The target is a DUF5082 domain-containing protein from Agrilactobacillus: MNKIQQKAVRYAQMINGLVQNLEDNQSDLNGDFEKLKKAVETDTVADIPSDDYWAIQEHFQRGTDSYKDQLNKLKKTPAPARVAGTQFNLVSAYQDFVDGCQAMVDSMQDNRTISKSAFAAAEKAQDEASEKISKYIQKLTQLM

The starting binder is a nanobody, numbered sequentially along its chain: EVQLVESGGGLVQAGGSLRLSCVASGITVNDLFLAWYRQPPGNERDWVATIVPSFKSYADSVKGRFTVSRDNAKNTLYLQMNSLEPEDTATYYCWDAENYIWGQGTLVTVSS

Here is the predicted structure of the unmutated complex.
Amino acid sequence: MNKIQQKAVRYAQMINGLVQNLEDNQSDLNGDFEKLKKAVETDTVADIPSDDYWAIQEHFQRGTDSYKDQLNKLKKTPAPARVAGTQFNLVSAYQDFVDGCQAMVDSMQDNRTISKSAFAAAEKAQDEASEKISKYIQKLTQLM
Amino acid sequence: EVQLVESGGGLVQAGGSLRLSCVASGITVNDLFLAWYRQPPGNERDWVATIVPSFKSYADSVKGRFTVSRDNAKNTLYLQMNSLEPEDTATYYCWDAENYIWGQGTLVTVSS
């Protein structure tokens, strides 16, 4: 394999790991997210046992930290020339996604309340960024 | 030695269906970045479909008609092709982006 092919291989492996990380974390966090979202929508956050509330917050923070680690890998992996523009856009969308995830953790306040508006804004930011991430991964797979 | 071997090509009438197989050896197809490409006669190789762990993507020309999948127990990548058109006539290749390995190809001919 020449140097250009080796670069493409390393980049493809990084993208595959990024996709796996997105799937694994989404699958891992989904139950707690749906529980929390239902409680926010029905004004029953106060009914969540204290230990469960903190466990959910910690779980979301671990997931966010995992996404941050993956974002760093994405930034550090040299992209083949033909995908450089798409790589730049993916980094931006992934940063927005990580920021949305952190905002969701931050919406869970120390007095065990959750700002409805902060939670909704964080969810919207994650959803919009996730759509862009999917779009740019699709474009990467086409161009590679 | 890592190898990808395509099969399932042949002659089919327009509107018909074929399922292509890509059997891997020397690697496992689990959770790999794998793709199908095709090369129409006298033309360049075109991207058809990609599969990664939780994500599938397709060229616009094949969306709704083609489906990529994998069977980990058989170490095989599949391309299910429905509603075939003469423009789908090509040699179809599977590709492993993570090892930079191409298969030898399987010819699909769609007659009108």
């Amino acid at each position: 394999m020449n140097k250009i092919q080796q670069k493409a291989v390393r980049y493809a492996q990084m993208i595959n790991g990024l996709v796996q990380n997105l799937e694994d974390n989404q699958s891992d966090l989904n139950g707690d997210f749906e529980k929390l979202k239902k409680a926010v929508e029905t004004d029953t956050v106060a009914d969540i046992p204290s230990d469960d509330y903190w466990a959910i917050q910690e779980h979301f923070q671990r997931g966010t930290d995992s996404y941050k680690d993956q974002l760093n890998k994405l930034k550090k992996t040299p992209a083949p020339a033909r995908v450089a523009g798409t790589q730049f856009n993916l980094v931006s969308a992934y940063q927005d996604f990580v920021d949305g995830c952190q905002a969701m953790v931050d919406s869970m306040q120390d007095n065990r309340t959750i700002s409805k508006s902060a939670f909704a804004a964080a969810e919207k930011a994650q959803d919009e960024a996730s759509e862009k991430i999917s779009k740019y991964i699709q474009k990467l797979t086409q161009l590679m | 030695e890592v190898q990808l071997v395509e099969s399932g090509g042949g002659l089919v009438q327009a509107g018909g269906s074929l399922r292509l197989s890509c059997v891997a050896s020397g690697i496992t197809v689990n959770d790999l970045f794998l793709a199908w490409y095709r090369q129409p006669p006298g033309n360049e190789r075109d991207w058809v479909a990609t599969i990664v762990p939780s994500f599938k993507s397709y060229a616009d020309s094949v969306k709704g008609r083609f489906t990529v999948s994998r069977d980990n127990a058989k170490n095989t990548l599949y391309l299910q092709m429905n509603s075939l058109e003469p423009e789908d006539t090509a040699t179809y290749y599977c590709w492993d982006a993570e090892n930079y390995i191409w298969g030898q190809g399987t010819l699909v001919t769609v007659s009108s």

All structures and binding effects described here are computed predictions, not measurements.

Trial 1 makes the replacement F55N in CDR2, and the predicted effect on binding is very unfavorable. In the starting design, which serves as the template, F55 rests against the target's I137 and Q138. The variant has no reliable modelled pose, perhaps because a small polar amide cannot cover an isoleucine as a phenyl ring does.

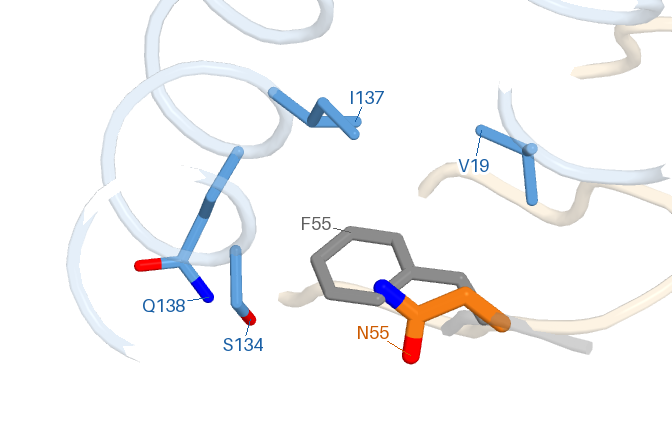
F55N is overlaid on the template's pose, with the old side chain gray, the new one orange and target V19, S134, I137 and Q138 blue. Here and below, any dashes link polar atoms that lie close in one sampled model; the text goes by what most predictions agree on, which may be fewer bonds.

Trial 2 combines D31Y, L32I, S54A and F55W, and predicted binding strength shrinks sharply. Alanine lacks the hydroxyl that S54 offers to target E23, and tryptophan may crowd the site at target I137. The two CDR1 replacements lie near target N16. No clear pose emerges, and the four effects cannot be separated.

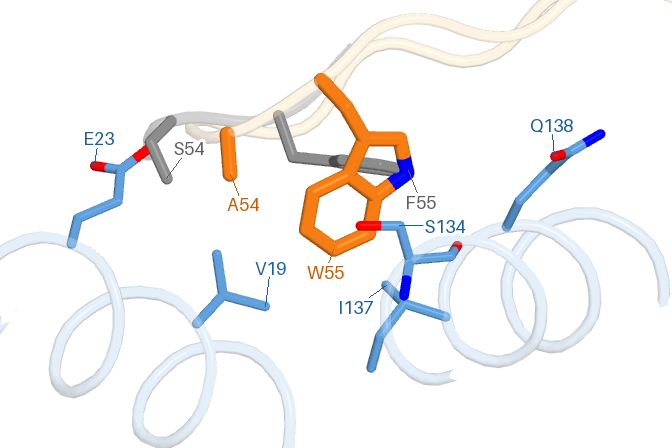
F55W and S54A are shown with target V19, E23, S134, I137 and Q138.

With S54D in trial 3, predicted binding suffers badly. The template's serine hydrogen bonds to target E23. Aspartate would put a negative charge beside that carboxylate in place of a donor, which may be why the variant finds no settled position.

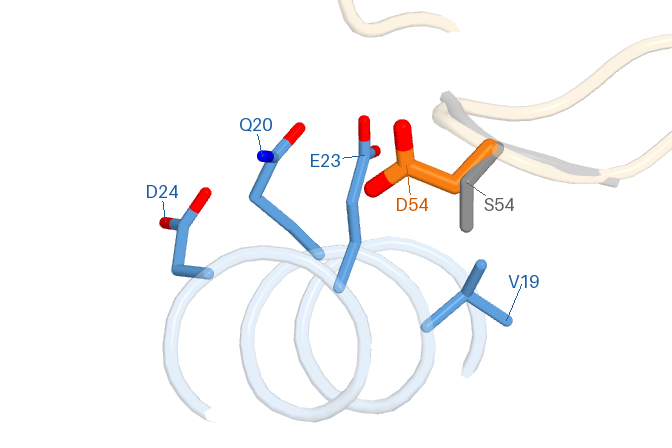
S54D is overlaid on the template's pose near target V19, Q20, E23 and D24.

The S54G variant of trial 4 is expected to bind far less strongly. Glycine brings no charge to target E23, yet the pose again becomes uncertain. Losing the serine side chain therefore seems costly even without repulsion.

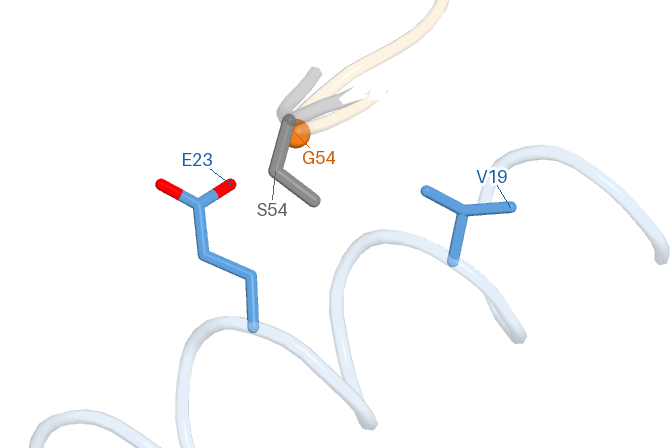
S54G is overlaid on the template's pose near target V19 and E23.

Trial 5 tests Y100F in CDR3, and the prediction is unfavorable. Phenylalanine keeps the tyrosine's contact with target Q5 and adds one with V9. Only the hydroxyl is gone, and the contacts do not explain the decline.

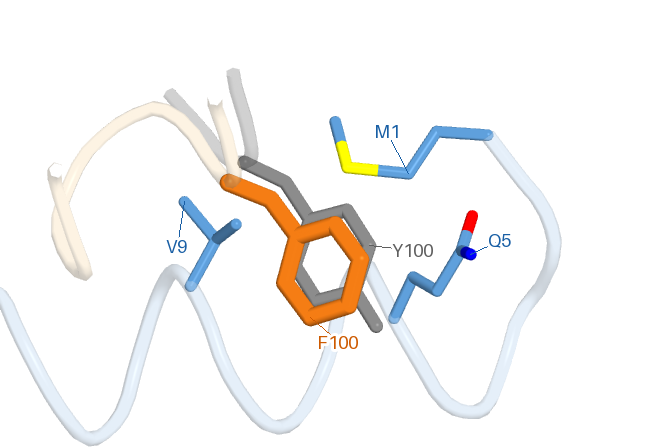
Y100F is shown with target M1, Q5 and V9.

For the F33L, S57L, E98Y and Y100K variant of trial 6, computed binding strength falls steeply. In the template, F33 lies against target A12, I15, N16, T141 and M144. Binder S57 hydrogen bonds to target T141, binder E98 bonds to target Q13 and N16, and binder Y100 meets target Q5. Disturbing so much at once leaves no dependable pose and no single culprit.

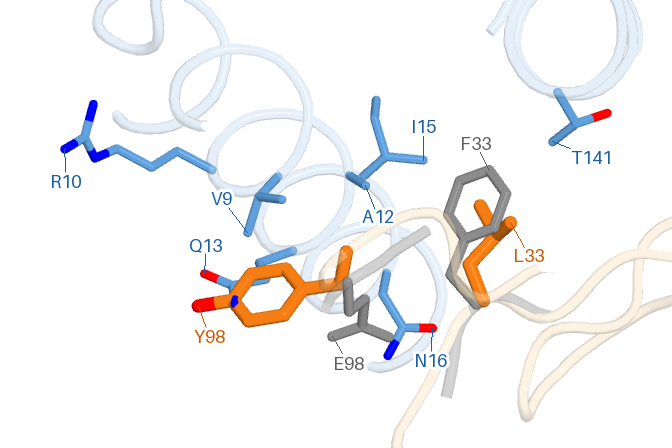
F33L and E98Y are overlaid on the template's pose near target A12, Q13, I15, N16 and T141.

With Y100P in trial 7, modelled binding suffers greatly. The ring that lay against target Q5 is gone, and the binder cannot be placed reliably. Proline also restricts the backbone and removes its amide hydrogen, which may distort CDR3.

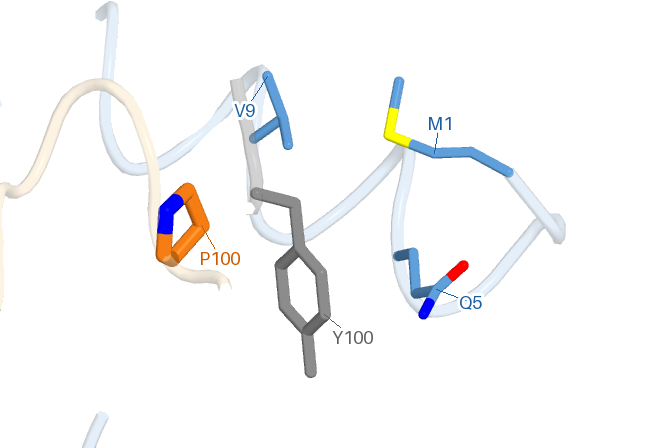
Y100P is shown with target M1, Q5 and V9.

The Y100D variant of trial 8 is predicted to bind much less strongly. A short carboxylate replaces the ring beside target Q5, and no convincing pose results. A charge that needs water around it may be poorly accommodated here.

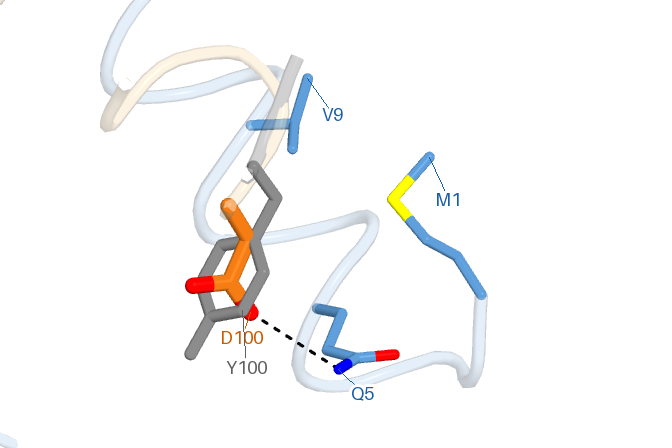
Y100D is shown with target M1, Q5 and V9.

Trial 9 makes N99Y, with a strongly unfavorable prediction. This CDR3 asparagine only grazes target V9, so lost contact hardly explains the variant's ill-defined pose. The larger ring may crowd the interface or reshape the loop.

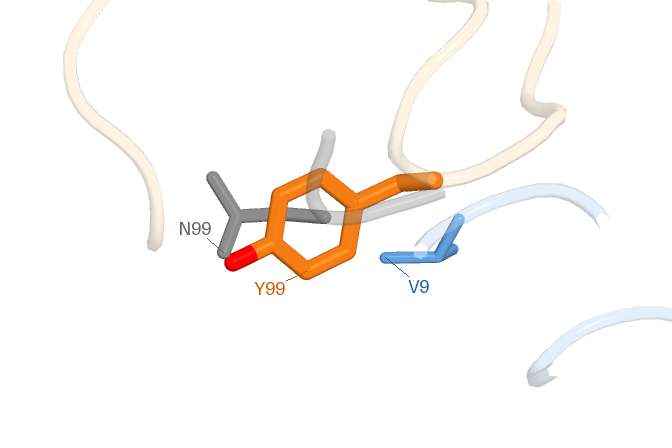
N99Y is shown with target V9.

Trial 10 joins F33I, T50R, V52P and E98D, and predicted binding strength drops sharply. The broadly contacting F33 ring is removed, a long charged arginine arrives beside target T141, proline constrains CDR2 beside target V19, and the acid reaching target N16 is shortened. Any of these could account for the lack of a clear pose.

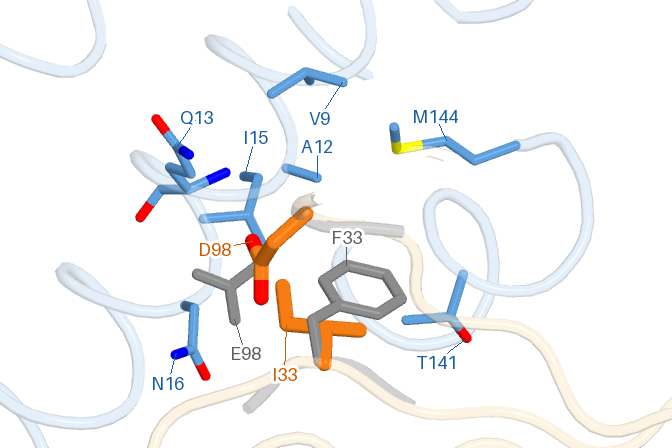
F33I and E98D are overlaid on the template's pose near target A12, Q13, I15, N16, T141 and M144.

With E98N in trial 11, predicted binding improves greatly. Asparagine gives up the glutamate's packing against target A12, Q13 and N16, but keeps the backbone hydrogen bond to Q13 and the hydrogen bond to N16. Elsewhere in the binder, F33 and F55 gain backbone hydrogen bonds to target N16 and E23, respectively, and P53 reaches target V19, while S54 loses its packing against target E23. A shorter, neutral amide that can both donate and accept hydrogen bonds may let the loops seat better along the helix. This variant becomes the template.

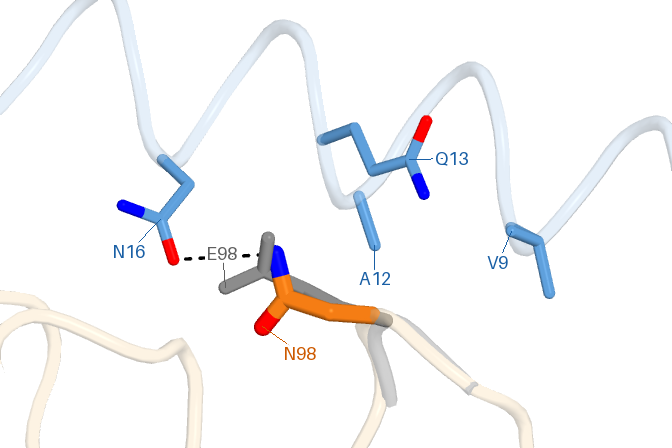
E98N is shown with target V9, A12, Q13 and N16.

Trial 12 repeats S54G on the new template, and the variant is expected to bind far less strongly. Here S54 holds target E23 through both backbone and side-chain hydrogen bonds. Glycine again leaves the pose unresolved, suggesting that the hydroxyl, or serine's more restrained backbone, matters in both backgrounds.

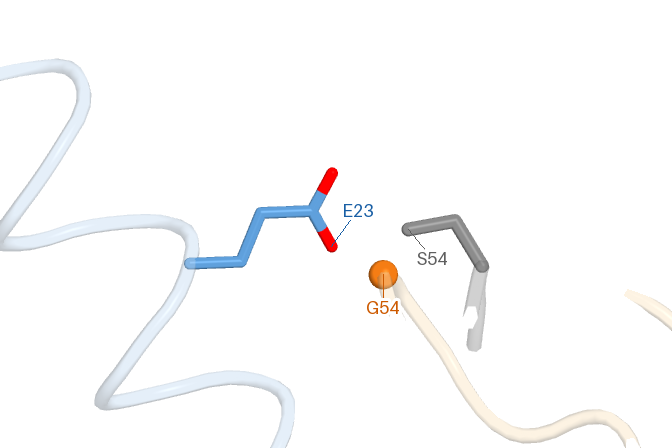
S54G is shown with target E23.

Trial 13 tests F55Y, and the computed effect is very unfavorable. Tyrosine keeps the packing against target S134 and I137 and the backbone hydrogen bond to E23, and it adds a bond to the backbone of S134. However, binder N98 loses its hydrogen bond to target N16. Accommodating the hydroxyl may shift the binder, so that a local gain costs a more useful bond elsewhere.

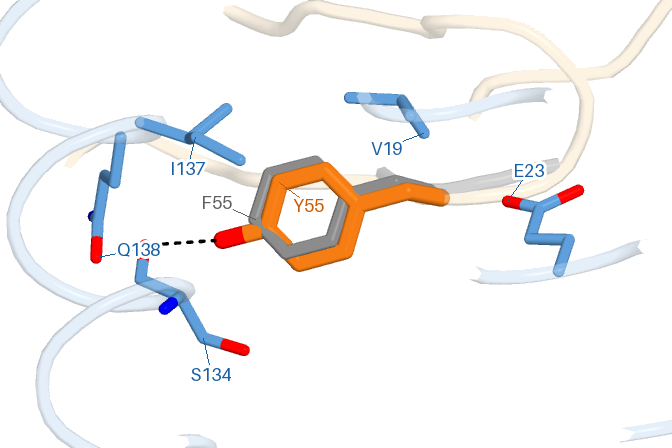
F55Y is shown with target V19, E23, S134, I137 and Q138.

For the D31V variant of trial 14, predicted binding strength shrinks greatly. This CDR1 position keeps its backbone hydrogen bond to target N16, but N16 loses its packing with binder F33 and its hydrogen bond with binder N98. A nonpolar, beta-branched residue may disturb the way the loops gather around it.

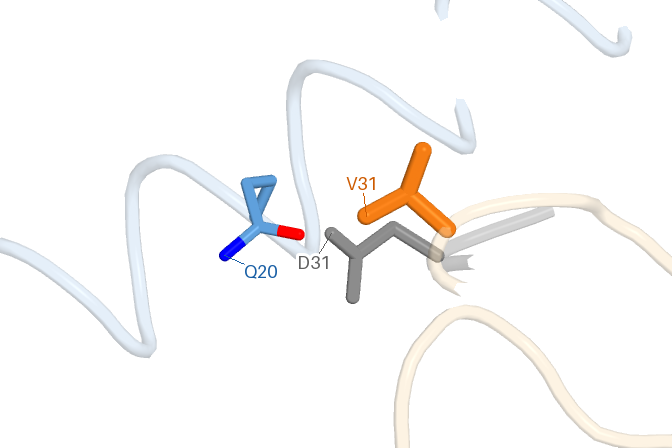
D31V is shown with target Q20.

With L32G in trial 15, modelled binding improves. Leucine and glycine both only brush target N16, so direct contacts do not explain the gain. Glycine may let CDR1 relax between binder D31 and F33. The replacement joins E98N in the template.

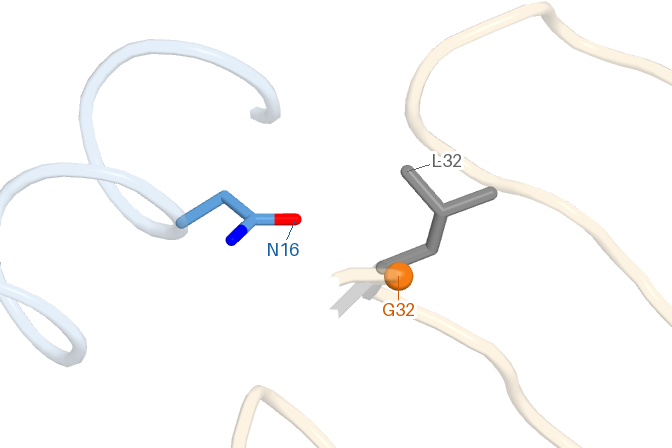
L32G is shown with target N16.

The V52I, F55S, N98D and Y100W variant of trial 16 is predicted to bind much less strongly. It loses the ring against target S134, I137 and Q138, returns a negative charge beside target Q13 and N16, and adds bulk near target V19 and Q5. No trustworthy pose remains. Earlier trials make F55S and N98D plausible causes, but neither is isolated.

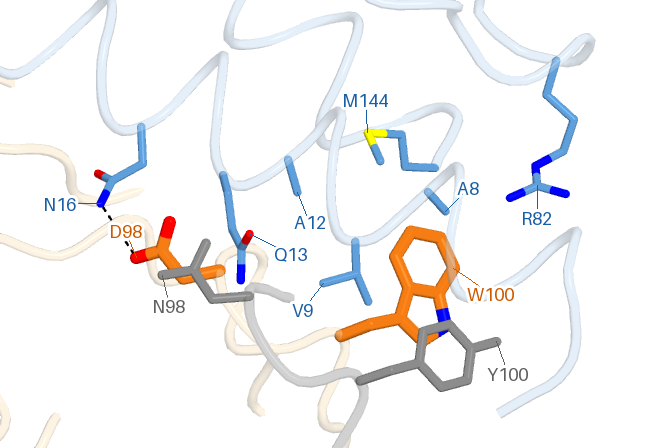
N98D and Y100W are shown with target A8, V9, A12, Q13, N16, R82 and M144.

Trial 17 combines T28S, V52I, P53V and Y100G, and the prediction is favorable. In CDR2, I52 keeps the valine's contacts with target N16 and V19, while V53 keeps the proline's contacts with target V19 and Q20 and adds E23. Binder position 28 has no lasting contact before or after. G100 gives up target Q5 and only skims V9, so a ring there is dispensable in this setting. A closer CDR2 fit may explain the gain, although no replacement can be credited alone. All four enter the template.

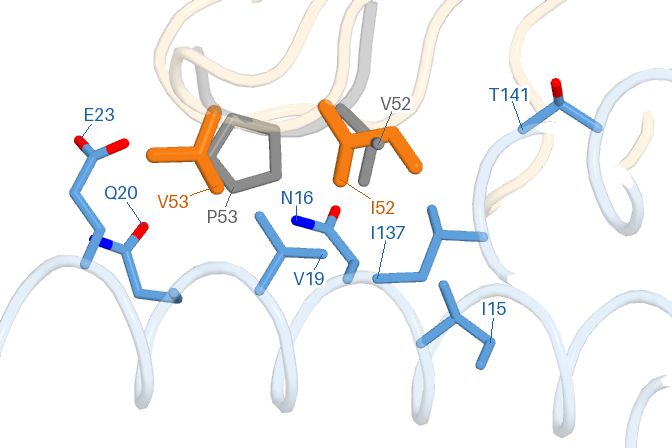
V52I and P53V are shown with target I15, N16, V19, Q20 and E23.

For the D31E variant of trial 18, predicted binding strength persists at about the same level. Both acids make a backbone hydrogen bond to target N16 and lie against Q20, so the extra methylene appears to matter little. The template keeps D31.

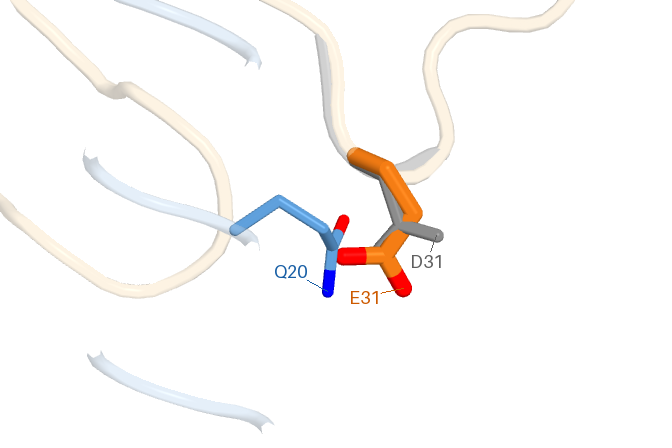
D31E is shown with target Q20.

The best design, from trial 17, carries T28S, L32G, V52I, P53V, E98N and Y100G. Its interface is modelled with confidence, and it is predicted to bind far more strongly than the starting nanobody.

Its sequence is: EVQLVESGGGLVQAGGSLRLSCVASGISVNDGFLAWYRQPPGNERDWVATIIVSFKSYADSVKGRFTVSRDNAKNTLYLQMNSLEPEDTATYYCWDANNGIWGQGTLVTVSS

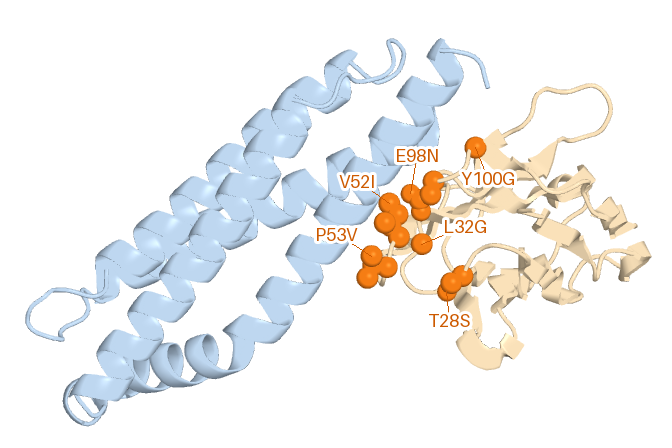
The final complex is shown with the target pale blue, the binder pale orange and the side chains that differ from the start as orange spheres.

Against this target, the predictions favor a binder that hydrogen bonds to Q13, N16 and E23 while covering the neighboring helical surface. Target N16 is held by the backbones of binder D31 and F33 and by N98, where a short neutral amide is preferred to glutamate. Target E23 is best met by serine at binder position 54, and the patch around target I137 by phenylalanine at 55. Either acid serves at binder position 31, glycine is favored over leucine at 32, and branched aliphatic side chains at 52 and 53 fit over target V19.

The binder's F33 ring bridges target A12, I15 and N16 on one side and T141 and M144 on the other. Binder T50, S57 and W95, with framework Y37 and W47, cover the target from Q138 to M144, although none of these residues, including F33, is tested alone.

The predictions disfavor aspartate or glycine at binder position 54, asparagine or even tyrosine at 55, valine at 31 and tyrosine at 99. Position 100 accepts glycine alongside other replacements, but fares worse with phenylalanine and far worse with proline or aspartate. An added contact is no guarantee of better predicted binding, especially when the hydrogen bonding around target N16 is disturbed.